# Editing a minibinder against UPF0237 protein A2W80_04365

The starting design was a 68-residue minibinder that laid its second and third helices across the β-sheet of its target, the bacterial UPF0237 protein A2W80_04365. The structures and binding outcomes described here were all computed, not measured.

Target: MNNNKEQVVITVLGANKPGILAGITRTIADSNVNVEDVSQKIMQDLFALMMMTDFSSANCSFEDFQSRMQAMGDQLQVKVFIQHEDVFRYQHRL

Starting binder: DSFFAELIRLFFSSNDPKGRFLGMLFEDVMEEILEDYEEGEEESPEELERLMELLAEVYSDYFEKLKQ

The two are predicted to dock like this:
Amino acid sequence: MNNNKEQVVITVLGANKPGILAGITRTIADSNVNVEDVSQKIMQDLFALMMMTDFSSANCSFEDFQSRMQAMGDQLQVKVFIQHEDVFRYQHRL
Amino acid sequence: DSFFAELIRLFFSSNDPKGRFLGMLFEDVMEEILEDYEEGEEESPEELERLMELLAEVYSDYFEKLKQ
Repeated sequence: MNNNKEQVVITVLGANKPGILAGITRTIADSNVNVEDVSQKIMQDLFALMMMTDFSSANCSFEDFQSRMQAMGDQLQVKVFIQHEDVFRYQHRL
Repeated sequence: DSFFAELIRLFFSSNDPKGRFLGMLFEDVMEEILEDYEEGEEESPEELERLMELLAEVYSDYFEKLKQ
């Protein structure tokens, strides 16, 4: 695996309301994580977001990042799913 | 058999490793949503389907970007 690229995918789902994106991206920026791509859809009262991020320059551990993001999701009352590329590789090999 | 199952197979059949990665992510998120729905019992099957469709659209949009 290239040390310059460590992908973490963030998925956010929940009731659509102001401030979701702002809270999510603030937490990402505070962790010094780079956003590489974004896909967002809104269906009336529902919000879904998928973000591809580069975790290589993060200022915290992946576990700390997960905790920060889950706390933000709780504050926003949305579901946040965080998946690391390495988990995919281990599961695929089994 | 279902639309969602076919979409997952499409992701896993991708020549791009990121496509197969999306397949695993989509499955994980779908499983969590289904677990929450079953525990809640308050939500209609119609509302669950809307959530799953929205999620599928988000992942499909990114998958299309990977092809280009």

Helix 2 ran past the target's Val9, Phe81, Gln83 and Phe88. Helix 3 covered the target's strands around Lys41 and Met50, with salt bridges to Asp37, Lys41 and Asp45.

All edits were to the binder. Each variant was built on the current lead, initially the starting design, and its edits were carried forward only if it took over as lead.

## Leu22 to Gln, Asp36 to Ala, Arg50 to Gln

Leu22 rested on the target's Met50, and Asp36 paired with its Lys79. Arg50 lay against target Met43 and Leu46, hydrogen-bonded to Gln44 and formed a salt bridge with Asp45.

The variant's predicted affinity fell sharply, and it could not be placed reliably on the target. Removing two charge pairs and making a nonpolar contact polar could each have contributed.

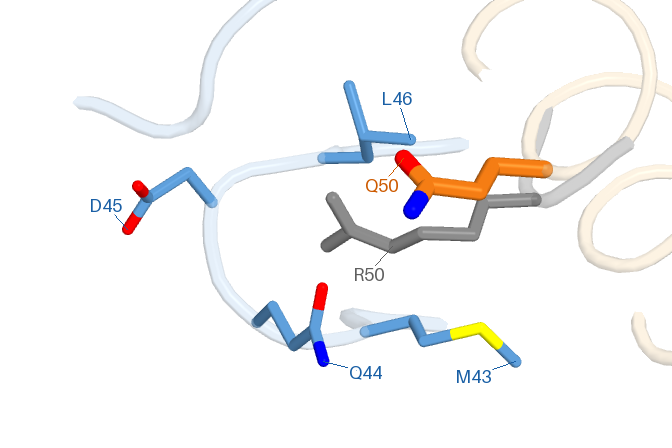
Arg50 to Gln near target Met43, Gln44, Asp45 and Leu46, with the old side chain in gray, the new in orange and target residues in blue. Each close-up shows one of several predicted models, with close polar atoms joined by dashes; the text follows the consensus of the predictions, so the two can differ.

## Phe21 to Gly, Glu57 to Asp, Tyr62 to Phe

Phe21 touched the target's His84, Glu85 and Phe88, Glu57 its Lys41, and Tyr62 its Asp37, Met50 and Met52.

Binding was expected to be weaker than the current lead's. Gly21 only grazed target Phe88 and Gln91. Asp57 gained a salt bridge to target Lys41, while Phe62 kept both methionines and traded Asp37 for Ser39. Glycine offers little packing and destabilizes helices, which may have outweighed the new charge pair.

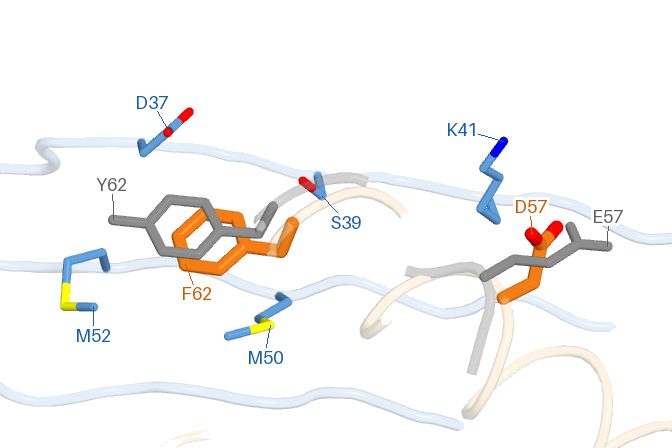
Tyr62 to Phe and Glu57 to Asp, with target Asp37, Ser39, Lys41, Met50 and Met52.

## Arg50 to Tyr, Leu54 to Thr, Val58 to Ala

Arg50 met the target's Met43 to Leu46 stretch. Leu54 nestled among target Lys41, Ile42, Met43, Leu46, Phe47 and Ala48. Val58 covered target Ser39, Lys41, Ala48 and Met50, with a backbone hydrogen bond to Ser39.

Under these edits, the modelled interface became much weaker, with no dependable pose. Shrinking two side chains on successive helical turns plausibly left the nonpolar patch underfilled, though the lost arginine may also have mattered.

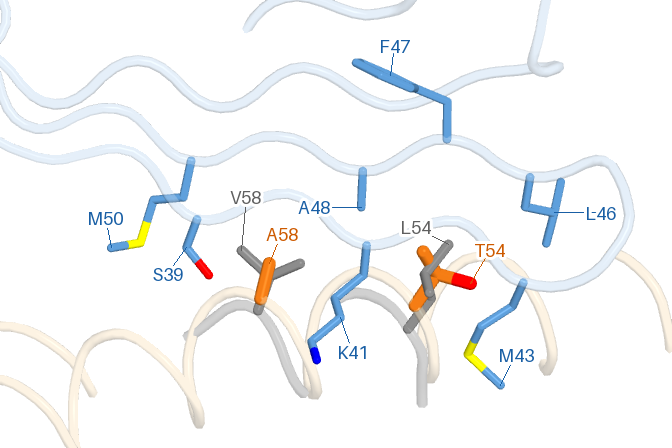
Leu54 to Thr and Val58 to Ala, with target Ser39, Lys41, Met43, Leu46, Phe47, Ala48 and Met50.

## Lys65 to Arg

Lys65 formed a salt bridge with the target's Asp37 and a hydrogen bond to the backbone of its Val38.

Set against the current lead, the variant was indistinguishable in predicted binding. Arg65 kept the salt bridge without the backbone bond, and the binder's Asp61 swapped target Lys41 for Ser39. Either positive side chain apparently served here.

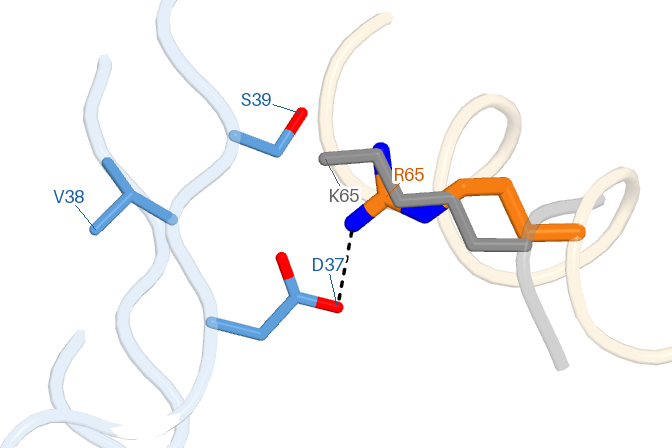
Lys65 to Arg beside target Asp37, Val38 and Ser39.

## Arg20 to Phe, Glu32 to Gly, Tyr59 to Gln

Arg20 had no consistent partner on the target. Glu32 leaned on target Phe81, and Tyr59 packed against target Thr11 and Met50, hydrogen-bonding to the threonine.

The modelling suggested that these edits greatly loosened binding, and it gave no trustworthy placement. Glutamine can hydrogen-bond but lacks tyrosine's broad ring, and a mid-helix glycine was another possible cost.

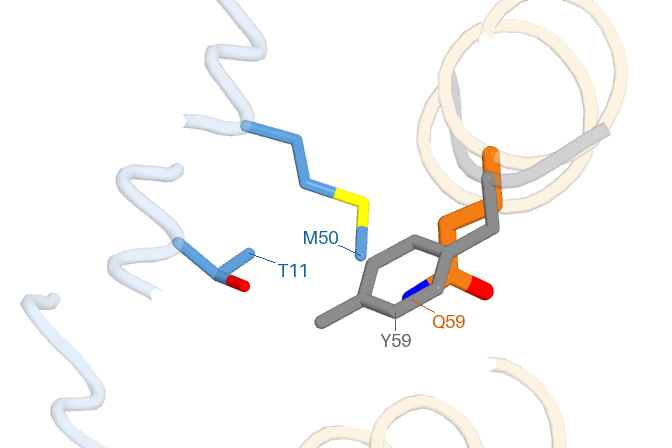
Tyr59 to Gln next to target Thr11 and Met50.

## Met24 to Ser, Leu25 to Met, Leu51 to Ile

Met24 contacted the target's Phe88 and Gln91, Leu25 its Val9 and Gln83, and Leu51 its Leu46.

With these edits, recognition of the target was predicted to deteriorate severely. The binder's position was too uncertain for contacts to explain why. Two swaps were conservative, although even those change shape: methionine is longer than leucine, and isoleucine branches closer to the backbone.

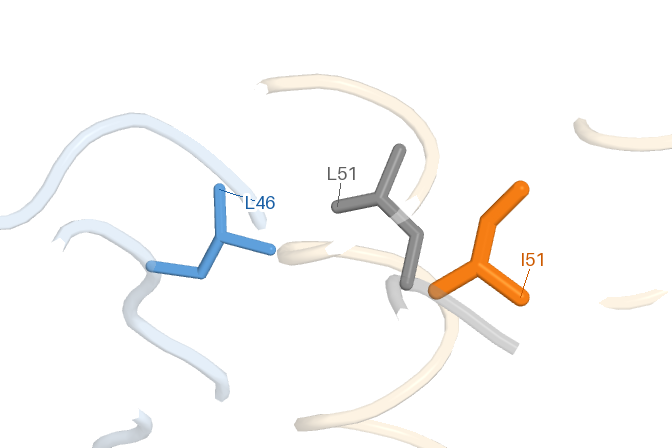
Leu51 to Ile near target Leu46, with the variant laid onto the earlier design's pose.

## Leu22 to Met, Leu25 to Ser, Glu57 to Trp

Leu22 sat on the target's Met50, Leu25 on its Val9 and Gln83, and Glu57 on its Lys41.

Computed affinity dropped steeply, and no convincing complex emerged. A hydroxyl facing the target's Val9 or a bulky ring beside its Lys41 might have been unfavorable, but the three edits could not be separated.

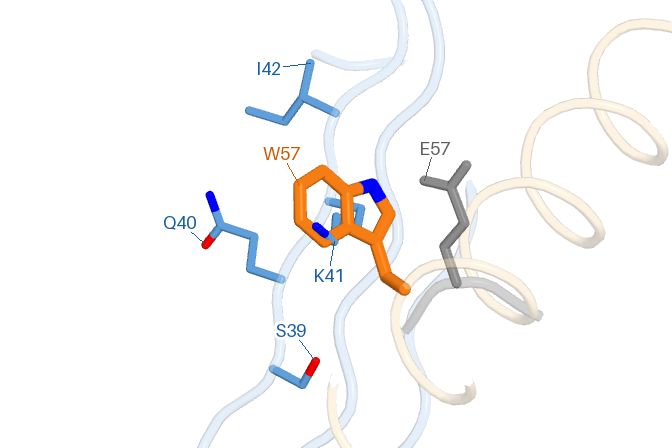
Glu57 to Trp near target Ser39, Gln40, Lys41 and Ile42, with the variant laid onto the earlier design's pose.

## Leu51 to Phe, Leu54 to Met, Lys65 to Met

Leu51 touched the target's Leu46, Leu54 filled the patch between its Lys41 and Ala48, and Lys65 bonded to its Asp37 and Val38.

The expectation was weaker binding than the current lead's, and the pose was unreliable. Both leucine sites stayed hydrophobic, so altered shape may have mattered, as may losing the charge opposite target Asp37.

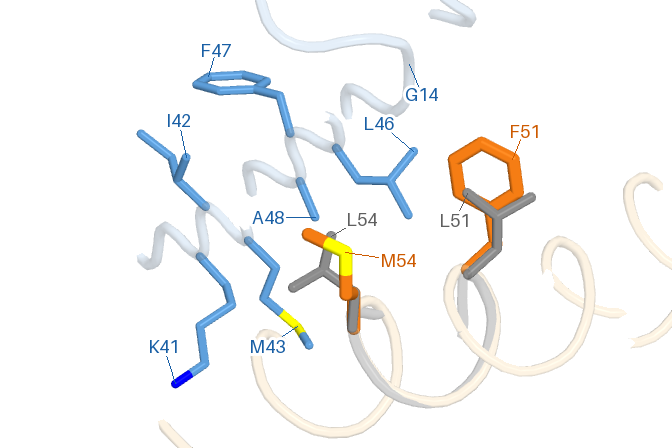
Leu54 to Met and Leu51 to Phe, with target Gly14, Lys41, Met43, Leu46 and Ala48 among the residues drawn.

## Leu54 to Gln

Leu54 lay against the target's Met43, Leu46, Phe47 and Ala48, as well as its Lys41 and Ile42.

Under this single edit, the predicted interface became far weaker, and the binder had no well-defined position. Glutamine is near leucine in size, but its amide probably paid a penalty for leaving water for such a nonpolar site. This fitted the earlier threonine and methionine variants if the site needs both hydrophobicity and a suitable shape.

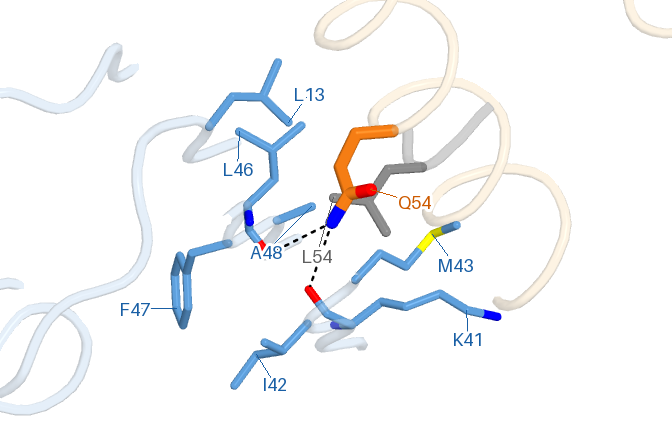
Leu54 to Gln among target Leu13, Lys41, Ile42, Met43, Leu46, Phe47 and Ala48.

## Lys18 to Leu, Val29 to Thr, Asp61 to Asn

Lys18 only brushed the target's Gln7, Val29 rested on its Phe81, and Asp61 paired with its Lys41.

Compared with the current lead, modelled binding was far inferior, without a credible pose. Threonine and asparagine nearly preserve the old shapes, so chemistry was a possible cause: a hydroxyl against a ring, or a missing negative charge. An effect of Leu18 could not be excluded.

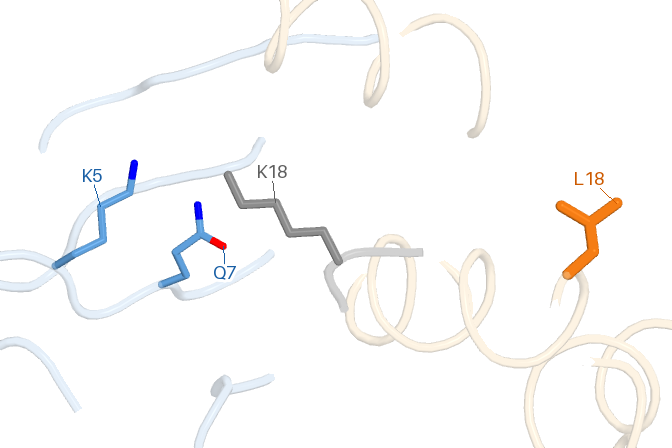
Lys18 to Leu near target Lys5 and Gln7, with the variant laid onto the earlier design's pose.

## Arg20 to Lys, Arg50 to Tyr, Tyr59 to Trp

Arg20 made no lasting target contact. Arg50 bonded to the target's Gln44 and Asp45, and Tyr59 to its Thr11, beside Met50.

The calculation suggested a large loosening of binding and left the complex unresolved. Tyrosine cannot form a salt bridge at position 50, and tryptophan at 59 adds bulk while dropping the hydroxyl; either could have been responsible.

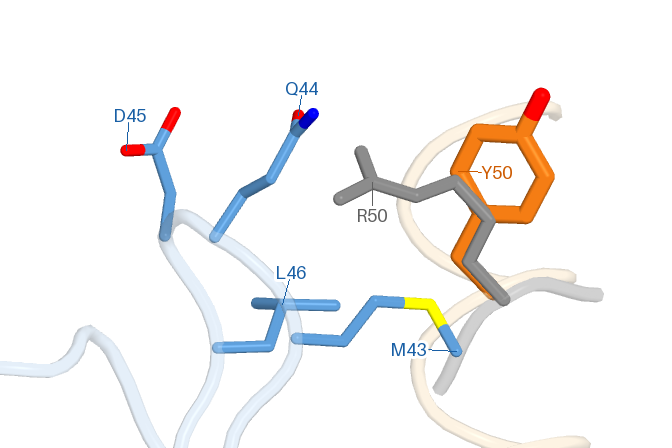
Arg50 to Tyr beside target Met43, Gln44, Asp45 and Leu46.

## Phe21 to Tyr

Phe21 lay against the target's His84, Glu85 and Phe88.

Recognition of the target was predicted to continue essentially unaltered. Tyr21 kept target Phe88 and met Val9 in place of His84 and Glu85. The ring seemed to trade one set of contacts for a comparable one, with no hydrogen bond from its hydroxyl.

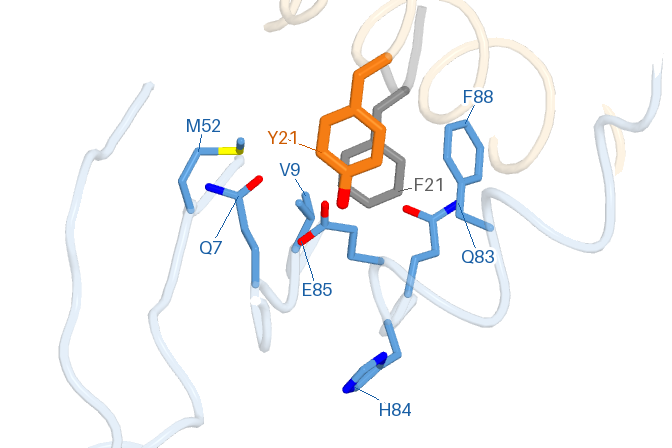
Phe21 to Tyr, with target Gln7, Val9, Met52, Gln83, His84, Glu85 and Phe88.

## Arg50 to Ser, Tyr59 to Pro, Lys65 to Gln

Arg50 and Lys65 formed salt bridges with the target's Asp45 and Asp37, respectively. Between them, Tyr59 contacted target Thr11 and Met50.

Predicted affinity decreased greatly, and no binding arrangement could be trusted. Both charge pairs were removed, and proline, which lacks the backbone NH a helix needs, may have distorted helix 3.

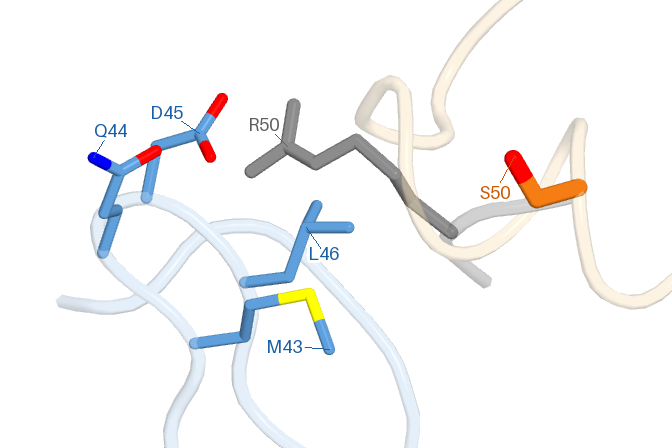
Arg50 to Ser near target Met43, Gln44, Asp45 and Leu46, with the variant laid onto the earlier design's pose.

## Asp28 to Arg

Asp28 hydrogen-bonded to the target's Gln83.

Binding was expected to be on par with the current lead's. Arg28 made only glancing contact with target Gln83 and Val87. Since reversing the charge and losing the bond made little difference, this position probably contributed little.

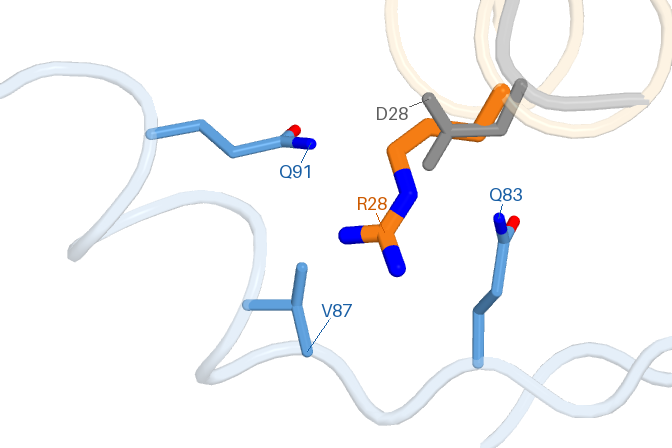
Asp28 to Arg near target Gln83, Val87 and Gln91.

## Phe21 to Leu, Met24 to Arg, Asp28 to Ser

Phe21 touched the target's His84, Glu85 and Phe88, Met24 its Phe88 and Gln91, and Asp28 its Gln83.

Under these edits, the computed interface became stronger, and the variant became the current lead. Leu21 reached target Gln7, Val9, Met52, Gln83 and Glu85. Arg24 lay along target Gln83 and Val87, while Ser28 had no regular partner. The binder's Tyr62 also gained a hydrogen bond to target Asp37. Helix 2's contacts had shifted away from target Phe88 toward the sheet, perhaps a better fit, though no single edit could be credited.

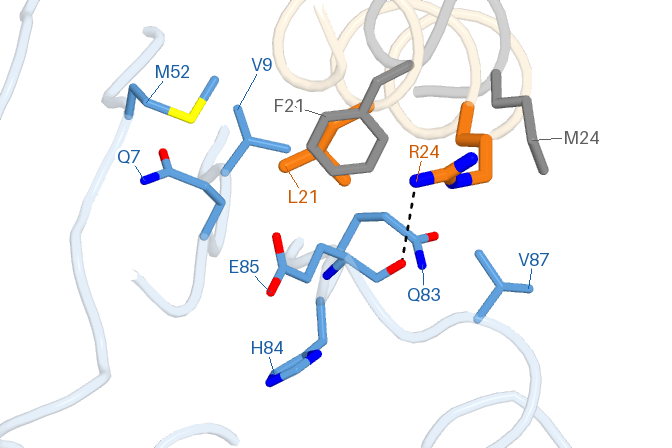
Phe21 to Leu and Met24 to Arg, with target Gln7, Val9, Met52, Gln83, His84, Glu85 and Val87.

## Leu25 to Ala

In the current lead, Leu25 pressed against the target's Val9, Ile10, Phe81 and Gln83.

Set against that lead, the variant was far superior in predicted binding and replaced it. Ala25 touched only target Val9 and Gln83, so added contact at this position did not explain the gain. A small, helix-favoring side chain may have let helix 2 settle more comfortably on the sheet. The earlier methionine was bulky and the serine polar, which fitted this reading, although both came with other edits on a different lead.

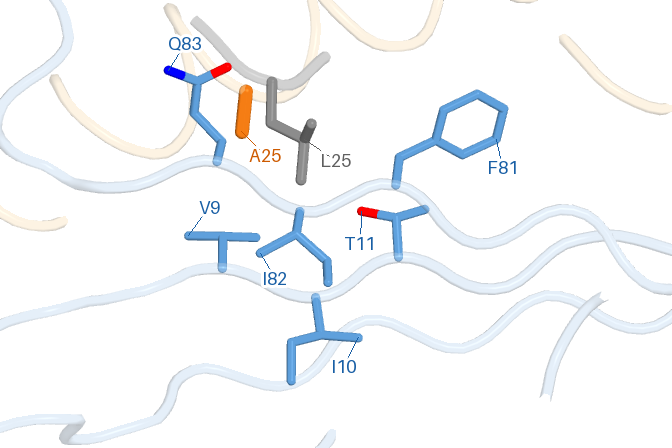
Leu25 to Ala, with target Val9, Ile10, Thr11, Phe81, Ile82 and Gln83.

## Asp61 to Glu

Asp61 formed a salt bridge with the target's Lys41.

The modelled complex suggested no real change in binding relative to the current lead. Glu61 kept the bridge and added a hydrogen bond to target Ser39. The site apparently accepted either acid, and the extra bond, competing with water, may have been worth little.

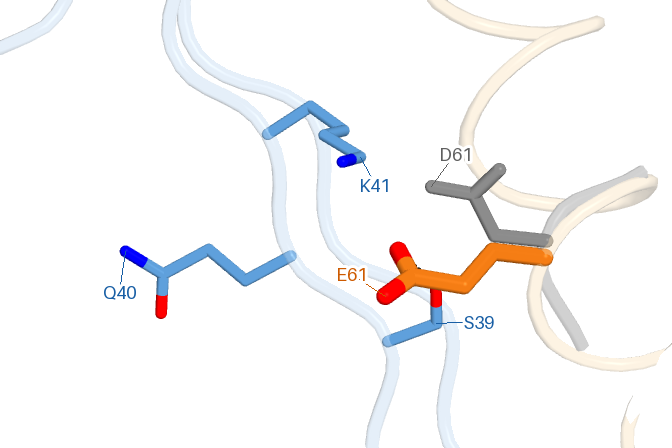
Asp61 to Glu beside target Ser39, Gln40 and Lys41.

## Leu22 to His

Leu22 packed against the target's Met50.

With this edit, recognition was predicted to deteriorate sharply. His22 still touched target Met50, but the binder's Lys18 lost a salt bridge to target Glu36, and its Tyr62 lost the hydrogen bond to target Asp37. A flat, polar ring probably fitted poorly and disturbed its neighbors. The earlier glutamine and methionine variants were also compatible with a preference for leucine.

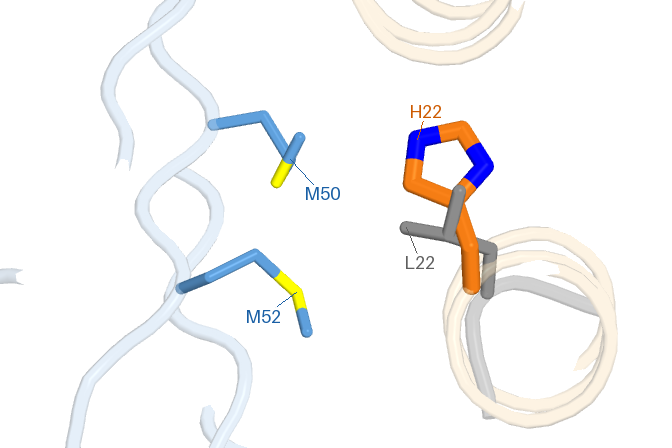
Leu22 to His near target Met50 and Met52.

## The resulting design

The best design carried Phe21 to Leu, Met24 to Arg, Leu25 to Ala and Asp28 to Ser. It was predicted to bind far better than the start, with a confidently modelled interface. In this complex, Arg24 hydrogen-bonded to the backbone of target Glu85, and Ser28 to target Gln83.

Final binder: DSFFAELIRLFFSSNDPKGRLLGRAFESVMEEILEDYEEGEEESPEELERLMELLAEVYSDYFEKLKQ

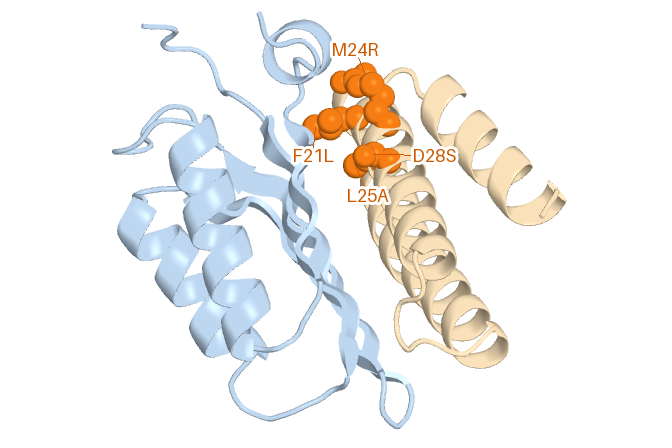
The whole final complex, with the target in pale blue, the binder in pale orange and side chains that differ from the start as orange spheres.

## What this target wants from a binder

The predictions favored nonpolar side chains sized to the sheet. Single edits gave the clearest evidence: Leu54 in the target's Met43, Leu46, Phe47 and Ala48 patch, Leu22 against its Met50, and a small Ala25 over its Val9. Leu21, reaching target Val9 and Met52, was favored together with Arg24 and Ser28. The binder's Val29, Leu51, Val58, Tyr59 and Tyr62 also carried the interface, but were only changed alongside other residues.

Around that core, the predictions were consistent with keeping complementary charges: either acid at binder position 61 for target Lys41, and lysine or arginine at 65 for target Asp37. Position 28 was permissive. Every variant replacing Arg50 fared badly, though none isolated it.

The predictions argued most directly against polar replacements at binder positions 22 and 54 and excess bulk at 25, and more tentatively against glycine or proline within the contacting helices.